# Designing an antibody against the perlecan SEA domain

The target is the SEA domain of mouse basement membrane-specific heparan sulfate proteoglycan core protein (perlecan).

Target sequence: QMVYFRALVNFTRSIEYSPQLEDASAKEFREVSEAVVEKLEPEYRKIPGDQIVSVVFIKELDGWVFVELDVGSEGNADGSQIQEVLHTVVSSGSIGPYVTSPWGFKFRRLGT

Starting antibody Fv, numbered sequentially along each chain: VH: EVTLKESGPALVKPTQTLTLTCTFSGFSDSPSRMGDGWIRQPPGKALEWLANIKSKGRKIYNPSLKNRLTISKDTSKNQVVLTMTNMDPVDTATYYCARGSFVGFYVWGQGTMVTVSS VL: DIQMTQSPSSLSASVGDRVTITCLASEDISEKLAWYQQKPGKAPKLLIYAAYILLSGVPSRFSGSGSGTDYTLTISSLQPEDFATYYCQQFVRYPLTFGGGTKVEIK

Predicted starting complex, target first:
């Protein structure tokens, strides 16, 4: 059974902002979303079970681009491992080609 | 901007096999992880999901219809094809194709009405 | 399978009224919920995803809320062009399932 977690991740200025990034039906949103997912999902291979990453929303705040994303995980209701992997990657400074910062990082379990 | 168009017969006799084709045009990105799907709507009734085919080719079917459905795609023609066997009058519906993503089915074809009768 | 129960099945309201449509899932769907608008003779149109996020171009009078199993679509000030049937849909597990629809009629 999948349990979902939602995170807010700061992508700094490494994503060029445009209003189309806030439109989930736009090419700009889909391109960034697919790139983020492609680079982030492999980081979860070390955790047992399947992990599914999806981007929910992209927004701009104070010149930084923030990405709101979900991580779904089978059999990992704890969520601490899911958060730790994500926070470690974000704190390392990059997800794929994108520069990241732990500033503004948020993480919560969805449901219940 | 991607557009979708369904094509196929408007009338099918009971027990025959229905083949519907969805042609995608104008798109500039790859299909998402939810993939492309088929949804039907009997006249005056609710929407019913039938099948999806994901970008990597994985096929997912509504289990209530699994024995009757086949979904496939031809990336060279930008087409997704649905085949439904042993049609019955209760299968009379408008059939839609749609492109899905993590946000849902964000673009739909106009739909094609399929009537199943003698 | 996740059953999606919409209520009411239909309603009539005046222009300017606040309209609320409820969608109940038979189990937690973790905000993986979409709302669609369908006008007569037309394909559904995605309005809201992730329970509360409006697609670009959707009027701000539309909003979504909820978590777990209980979700709501609200139209804060009903307009004549909002005459339509509204569907919720969960995207958390296959088979993907829709609610039964809510037909909104404007008096």

Every structure and binding outcome here comes from computation rather than experiment.

## Mutant 1

Problem: Do heavy-chain M34D, F102Y and V103N with light-chain I53Y make the antibody stick better?

Solution: Yes, predicted binding improves, and this mutant becomes the parent. In CDR-L2, light-chain Tyr53 keeps isoleucine's packing against target Val56 and Phe57 and adds a hydrogen bond to Glu68. In CDR-H3, heavy-chain Tyr102 extends its packing from target Ser54 to Ile52, while heavy-chain Asn103 trades contact with target Ala24 for a hydrogen bond to the Val55 backbone. Heavy-chain Asp34 only grazes target Arg30. The added polar contacts probably help, though no mutation is tested alone.

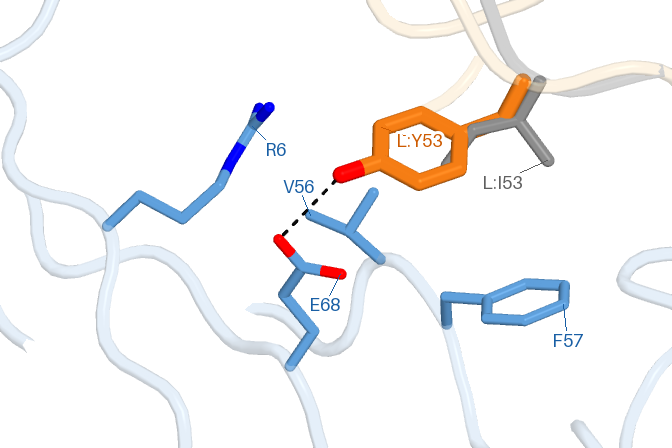
Light-chain I53Y, with the old side chain gray, the new one orange, and target Arg6, Val56, Phe57 and Glu68 blue. Dashes in these pictures mark polar contacts in a single prediction; the description keeps to bonds found in a majority of the models.

## Mutant 2

Problem: What is the expected outcome of heavy-chain N103V and Y106D with light-chain Y53R and L55I?

Solution: Probably diminished binding. Light-chain Arg53 forms a salt bridge with target Glu68 but leaves Val56, and heavy-chain Asp106 pairs with target Arg30. Neither Asp106 nor light-chain Ile55 retains the packing on target Ser25, and heavy-chain Val103 loses asparagine's hydrogen bond. The new charge pairs apparently cannot repay those losses.

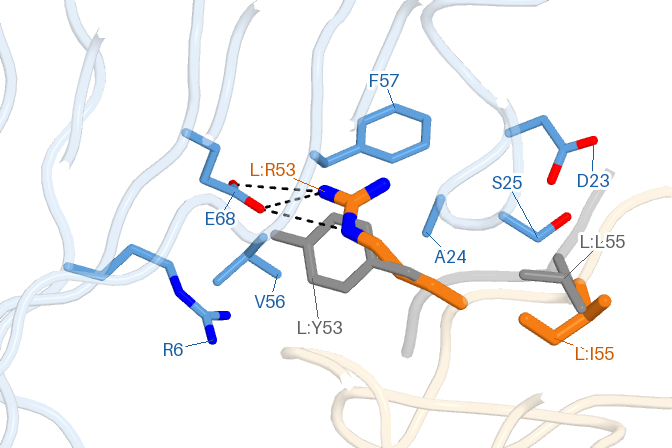
Light-chain Y53R and L55I near target Ser25, Val56, Phe57 and Glu68.

## Mutant 3

Problem: With heavy-chain P31T and N103V plus light-chain S30V and L55Q, does the mutant bind more tightly than the parent?

Solution: No, it is predicted to bind far less tightly. Light-chain Gln55 gains hydrogen bonds to target Asp23 and Ser25, but heavy-chain Thr31 leaves target Arg30, and light-chain Val30 moves from target Tyr4 to Leu110. Heavy-chain Val103, lacking a polar side chain, loses the bond to target Val55. Any of these losses may contribute.

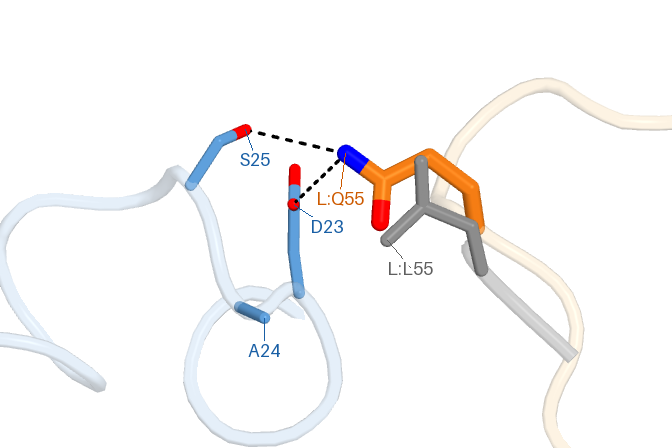
Light-chain L55Q beside target Asp23, Ala24 and Ser25.

## Mutant 4

Problem: Do heavy-chain P31R, D34M and Y106Q improve or worsen binding?

Solution: They worsen predicted binding. In CDR-H1, neither Arg31 nor Met34 keeps its predecessor's contact with target Arg30, plausibly because a more positive loop suits that arginine poorly. Heavy-chain Gln106 merely brushes target Ser25, where the tyrosine ring packs in the parent.

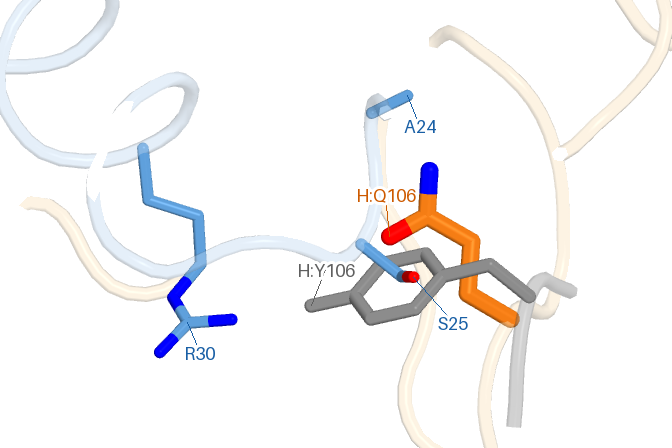
Heavy-chain Y106Q with target Ala24, Ser25 and Arg30.

## Mutant 5

Problem: Do heavy-chain P31T, N103T and Y106D with light-chain L55Q strengthen binding?

Solution: No, predicted binding stays roughly where it is, and the parent is kept. The heavy-chain threonines give up contacts with target Arg30 and Val55, while heavy-chain Asp106 and light-chain Gln55 lose the packing on target Ser25. The contacts do not explain why this costs so little.

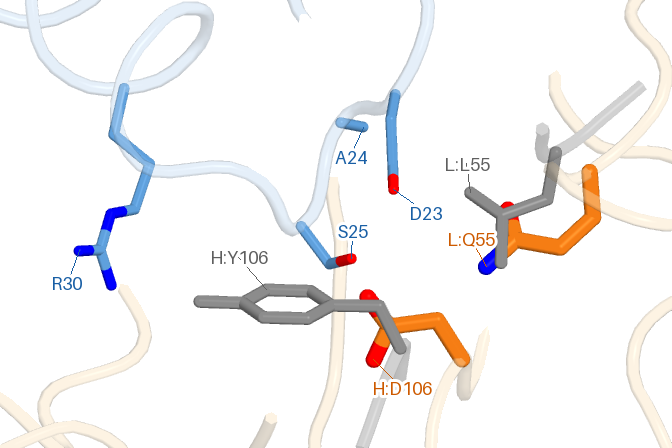
Light-chain L55Q and heavy-chain Y106D near target Asp23, Ala24, Ser25 and Arg30.

## Mutant 6

Problem: What should we expect from heavy-chain Y106Q with light-chain D28F, S30Q and E31Q?

Solution: Diminished binding is predicted. In CDR-L1, neutral Gln31 cannot keep glutamate's salt bridges to target Arg6 and Arg108. That loss may outweigh new hydrogen bonds from light-chain Gln30 to the target backbone at Met2 and Tyr4, and from heavy-chain Gln106 to target Arg30. Light-chain Phe28 shifts from target Gly111 to Thr112.

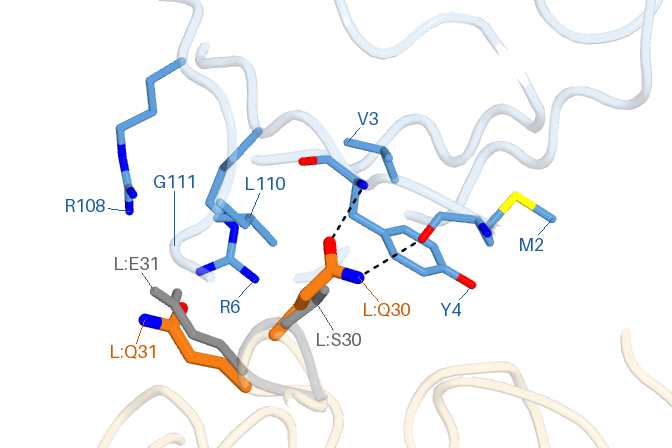
Light-chain S30Q and E31Q with target Met2, Tyr4, Arg6 and Arg108.

## Mutant 7

Problem: Does heavy-chain F105P with light-chain S30V and Y53I give tighter binding than the parent?

Solution: No, predicted binding is far weaker. The complex cannot be modelled reliably, so its new contacts are unknown. Heavy-chain Phe105 makes no consistent target contact in the parent, but proline might distort CDR-H3. Light-chain Ile53 also lacks a hydroxyl to offer target Glu68.

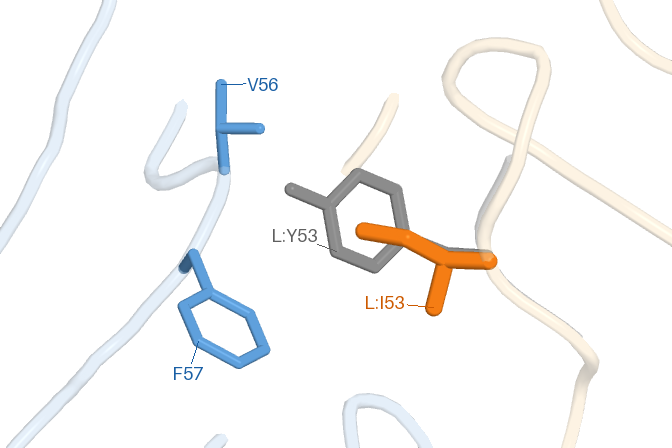
Light-chain Y53I near target Val56 and Phe57, with the parent laid onto the new pose.

## Mutant 8

Problem: Do heavy-chain P31S and Y102F with light-chain S30V and Y53I help or hurt?

Solution: They hurt predicted binding greatly. Light-chain Ile53 keeps target Phe57 but loses Val56 and Glu68. Light-chain Val30 leaves target Tyr4 for Leu110, and the neighbouring salt bridge to target Arg108 disappears. Heavy-chain Ser31 moves from target Arg30 to Glu34, while heavy-chain Phe102 preserves tyrosine's packing, so the light chain seems the likelier source of trouble.

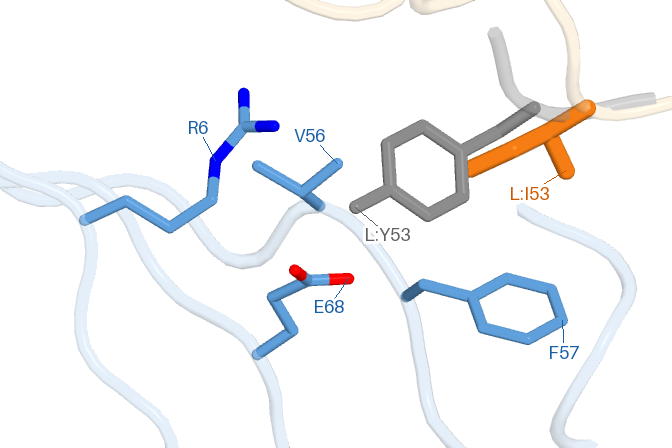
Light-chain Y53I with target Arg6, Val56, Phe57 and Glu68.

## Mutant 9

Problem: Do heavy-chain D29L and P31T with light-chain S30A and F91Y make the antibody hold on better?

Solution: Yes, predicted binding improves slightly, making this the new parent. Light-chain Ala30 reaches target Leu110 while keeping Tyr4, suggesting that a small side chain fits here. Nearby, light-chain Asp28 gains hydrogen bonds to target Thr112. Heavy-chain Thr31 exchanges packing on target Arg30 for a faint touch on Glu34, and neither heavy-chain Leu29 nor light-chain Tyr91 engages the target steadily.

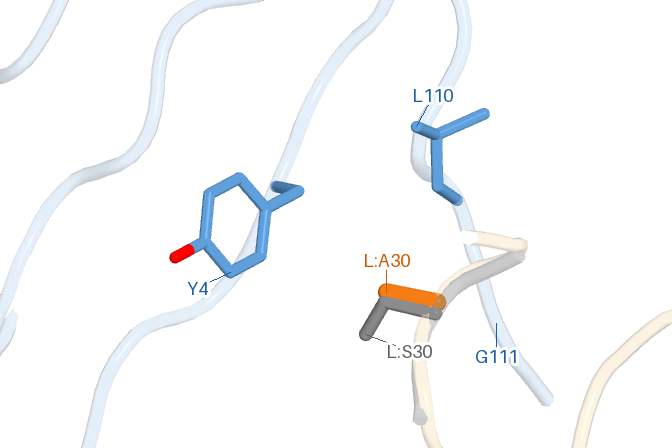
Light-chain S30A beside target Tyr4, Leu110 and Gly111.

## Mutant 10

Problem: What is the expected effect of heavy-chain T31K, S32H and Y102I with light-chain D28N?

Solution: Probably weaker binding. Heavy-chain Ile102 retains target Ser54 but loses Ile52, perhaps for want of a broad ring. Light-chain Asn28 bonds to target Gly111 instead of Thr112, and the salt bridge to target Arg108 goes. Heavy-chain His32 gains packing on target Glu38, while heavy-chain Lys31 finds no partner.

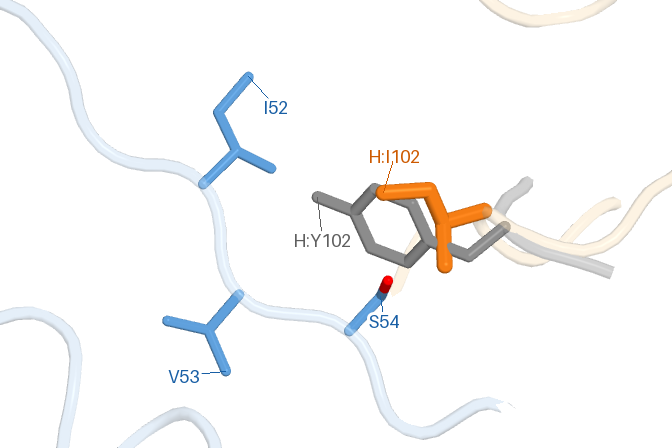
Heavy-chain Y102I with target Ile52, Val53 and Ser54.

## Mutant 11

Problem: Does the mutant with heavy-chain G35E, N103T and Y106D plus light-chain R93N bind more tightly?

Solution: No, it is predicted to bind about as tightly, so the parent stays. Heavy-chain Asp106 replaces packing on target Ser25 with a hydrogen bond, and heavy-chain Asp34 gains a salt bridge to target Arg30. These may offset heavy-chain Thr103's looser contact with target Ala24. Heavy-chain position 35 and light-chain position 93 make little or no contact before or after.

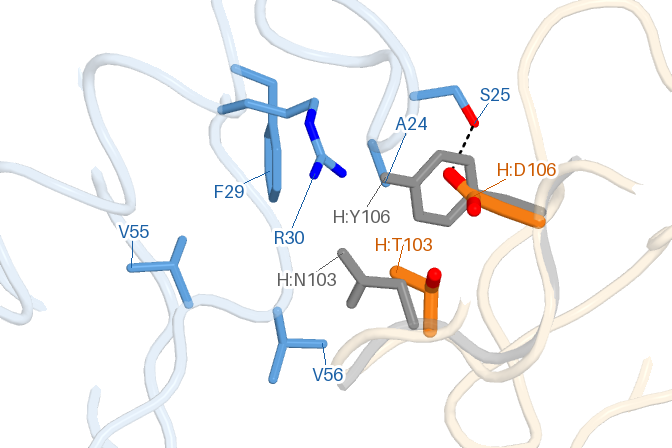
Heavy-chain Y106D and N103T near target Ala24, Ser25, Arg30 and Val55.

## Mutant 12

Problem: Do heavy-chain S30Y, R58G and Y106F improve or worsen binding?

Solution: They improve predicted binding, and this mutant becomes the parent. Heavy-chain Phe106 still rests on target Ser25, so that contact needs no hydroxyl. Heavy-chain Tyr30 only skims target Arg30, and Gly58 in CDR-H2 stays off the interface. The gain may be indirect, through a better-seated CDR-H1: its Phe27 regains target Lys27, and its Leu29 meets target Arg30 through packing and a backbone hydrogen bond.

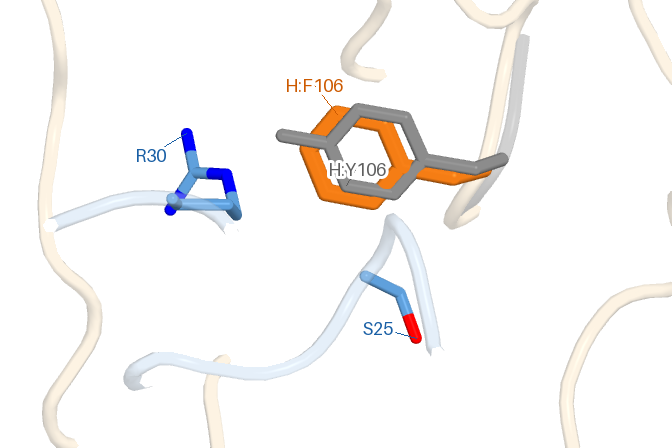
Heavy-chain Y106F beside target Ser25 and Arg30.

## Mutant 13

Problem: Do heavy-chain T31Y, S32R and R33F with light-chain D28H make the antibody stick better?

Solution: No, predicted binding worsens. Heavy-chain Tyr31 and Phe33 pack along the target helix, but the salt bridge to target Glu41 is gone. Heavy-chain Arg32 swaps hydrogen bonds with target Glu34 for a salt bridge to Glu38, and light-chain His28 loses the bond to target Thr112's side chain. The extra bulk may unseat CDR-H1, whose Phe27 and Leu29 also lose contacts.

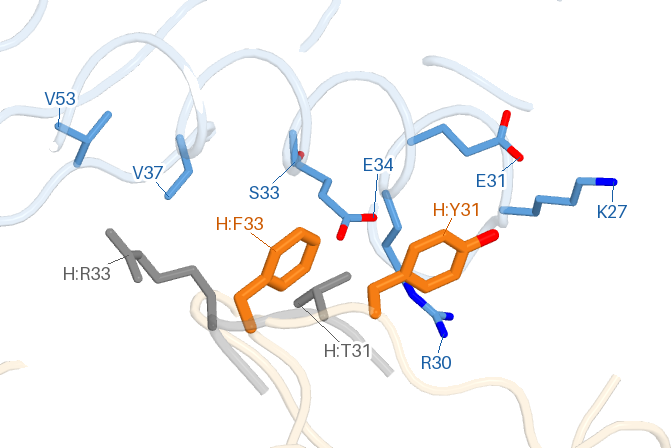
Heavy-chain R33F and T31Y with target Lys27, Arg30, Glu31, Ser33 and Glu34.

## Mutant 14

Problem: What outcome is expected from heavy-chain T31Y, S32D, D34Y and Y102S?

Solution: Greatly diminished binding is predicted. Heavy-chain Ser102 seems too small to cover target Ile52 and Ser54. In CDR-H1, Tyr34 packs against target Arg30 without aspartate's salt bridge, and the loop's Tyr31 offers only a backbone bond in place of threonine's packing. Heavy-chain Asp32 loses serine's hydrogen bonds to target Glu34, a like charge that may repel it.

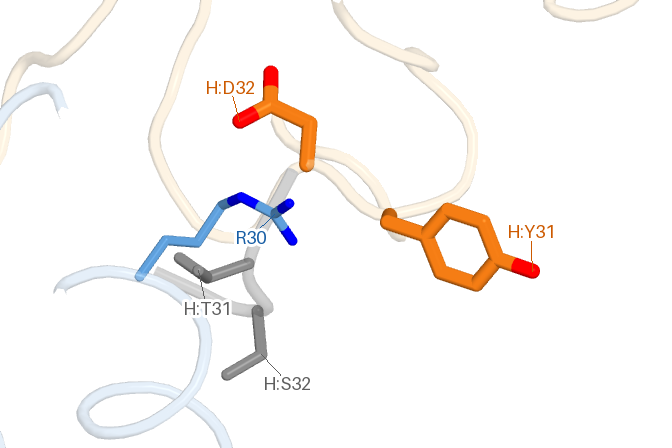
Heavy-chain T31Y and S32D near target Arg30, with the parent laid onto the new pose.

## Mutant 15

Problem: Do heavy-chain T31M and R33I with light-chain Y49I and R93Q give tighter binding than the parent?

Solution: No, modelled binding is far weaker, and the antibody shifts on the target. Heavy-chain Ile33 cannot pair with target Glu41, and heavy-chain Met31 loses the packing on the target helix. In the light-chain framework, Ile49 gives up tyrosine's packing on target Ala24 and Val56 and its bond to the Val56 backbone. Light-chain Gln93 loses only a marginal contact. The shift makes blame hard to assign.

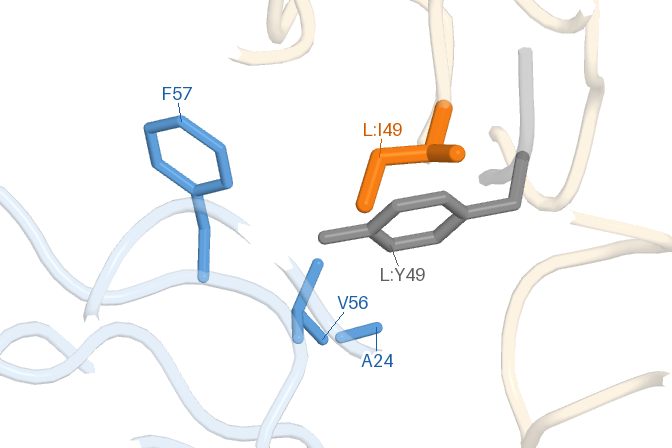
Light-chain Y49I with target Ala24, Val56 and Phe57.

## Mutant 16

Problem: Is binding better or worse with heavy-chain T31R, D34Y and N103L?

Solution: It is predicted to be far worse. Heavy-chain Tyr34 trades the salt bridge with target Arg30 for a hydrogen bond to Ser33, and heavy-chain Arg31 scarcely meets the helix that threonine packs against. Heavy-chain Leu103 moves from target Ala24 to Phe29. A poorer fit around target Arg30 is a plausible cause.

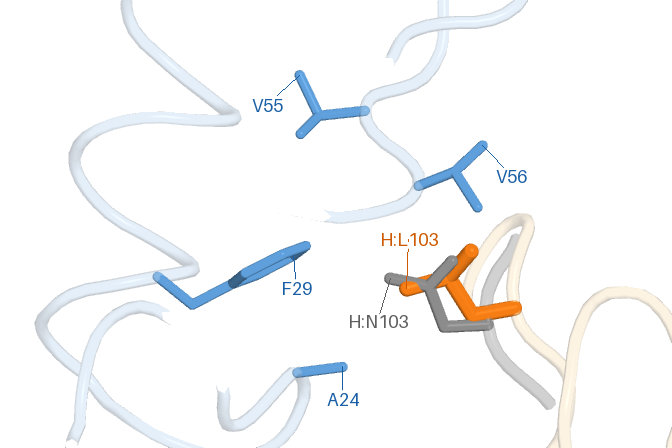
Heavy-chain N103L among target Ala24, Phe29, Val55 and Val56.

## Mutant 17

Problem: Do heavy-chain L29F and D34Q with light-chain Y52Q and Y53H strengthen binding?

Solution: No, they weaken predicted binding. Target Arg30 loses both its contacts with heavy-chain position 29 and its salt bridge, which neutral glutamine cannot supply. Light-chain His53 still bonds to target Glu68, but its smaller ring misses Val56. Light-chain position 52 only grazes target Arg6 either way, so it probably matters less.

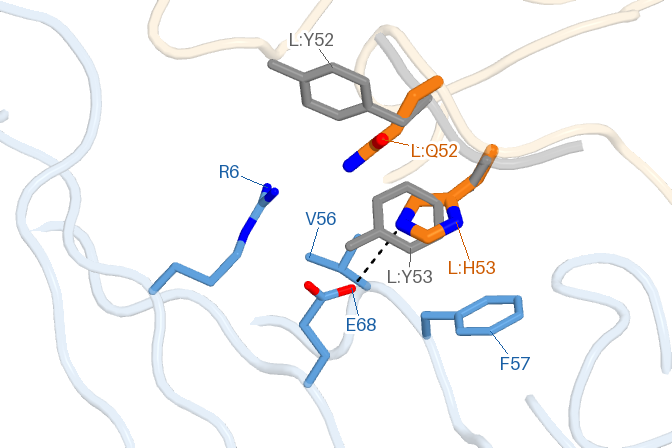
Light-chain Y53H and Y52Q near target Arg6, Val56, Phe57 and Glu68.

## Mutant 18

Problem: What is the expected outcome of heavy-chain L29Q with light-chain Y49I and L55H?

Solution: Probably unchanged binding, so the parent stays. Heavy-chain Gln29 loses leucine's packing but keeps the backbone bond to target Arg30, and light-chain His55 remains peripheral. Light-chain Ile49 again sheds tyrosine's contacts, while heavy-chain Arg33 leaves target Glu41 for Ser33 and Val37. Those new contacts may compensate, and Y49I alone seems unlikely to explain mutant 15.

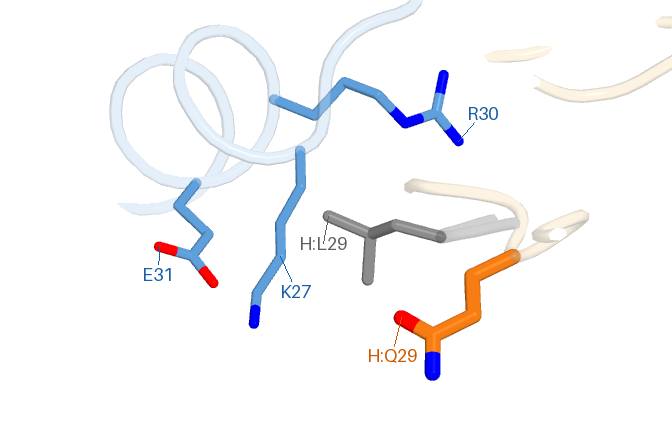
Heavy-chain L29Q beside target Lys27, Arg30 and Glu31.

## What the predictions favor

Mutant 12, which also carries the mutations of mutants 1 and 9, is the best design, with far better predicted binding than the start.

Final sequence: VH: EVTLKESGPALVKPTQTLTLTCTFSGFSLYTSRDGDGWIRQPPGKALEWLANIKSKGGKIYNPSLKNRLTISKDTSKNQVVLTMTNMDPVDTATYYCARGSYNGFFVWGQGTMVTVSS VL: DIQMTQSPSSLSASVGDRVTITCLASEDIAEKLAWYQQKPGKAPKLLIYAAYYLLSGVPSRFSGSGSGTDYTLTISSLQPEDFATYYCQQYVRYPLTFGGGTKVEIK

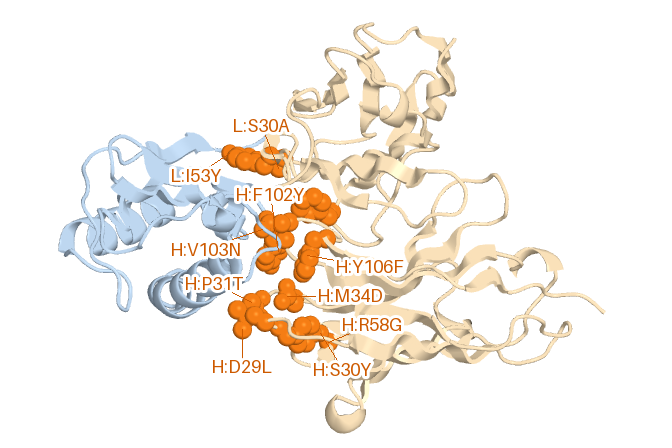
The final complex, with the target pale blue, the antibody pale orange, and side chains that differ from the start as orange spheres.

Because the mutations come in groups, each preference is an inference. Along the target helix, the predictions favor an acidic heavy-chain Asp34 facing target Arg30, a small hydrogen-bonding heavy-chain Ser32 at target Glu34, and a long, charged heavy-chain Arg33, although its bridge to target Glu41 appears replaceable.

On the target strands, they favor tyrosines: heavy-chain Tyr102 over target Ile52 and Ser54, and light-chain Tyr53 spanning target Val56, Phe57 and Glu68. In CDR-L1, they favor Glu31 paired with target Arg6 and Arg108, a small light-chain Ala30 against target Tyr4 and Leu110, and light-chain Asp28 bonded to target Thr112. Near target Ala24 and Ser25, heavy-chain position 103 suits asparagine or threonine, while heavy-chain position 106 suits an aromatic ring and sometimes tolerates aspartate.

The predictions disfavor mutants with bulky residues at heavy-chain positions 31, 32 or 34, valine at light-chain position 30, or a hydrophobic residue at heavy-chain positions 33 or 103. They also disfavor replacing either strand-facing tyrosine, even when the mutant gains a salt bridge.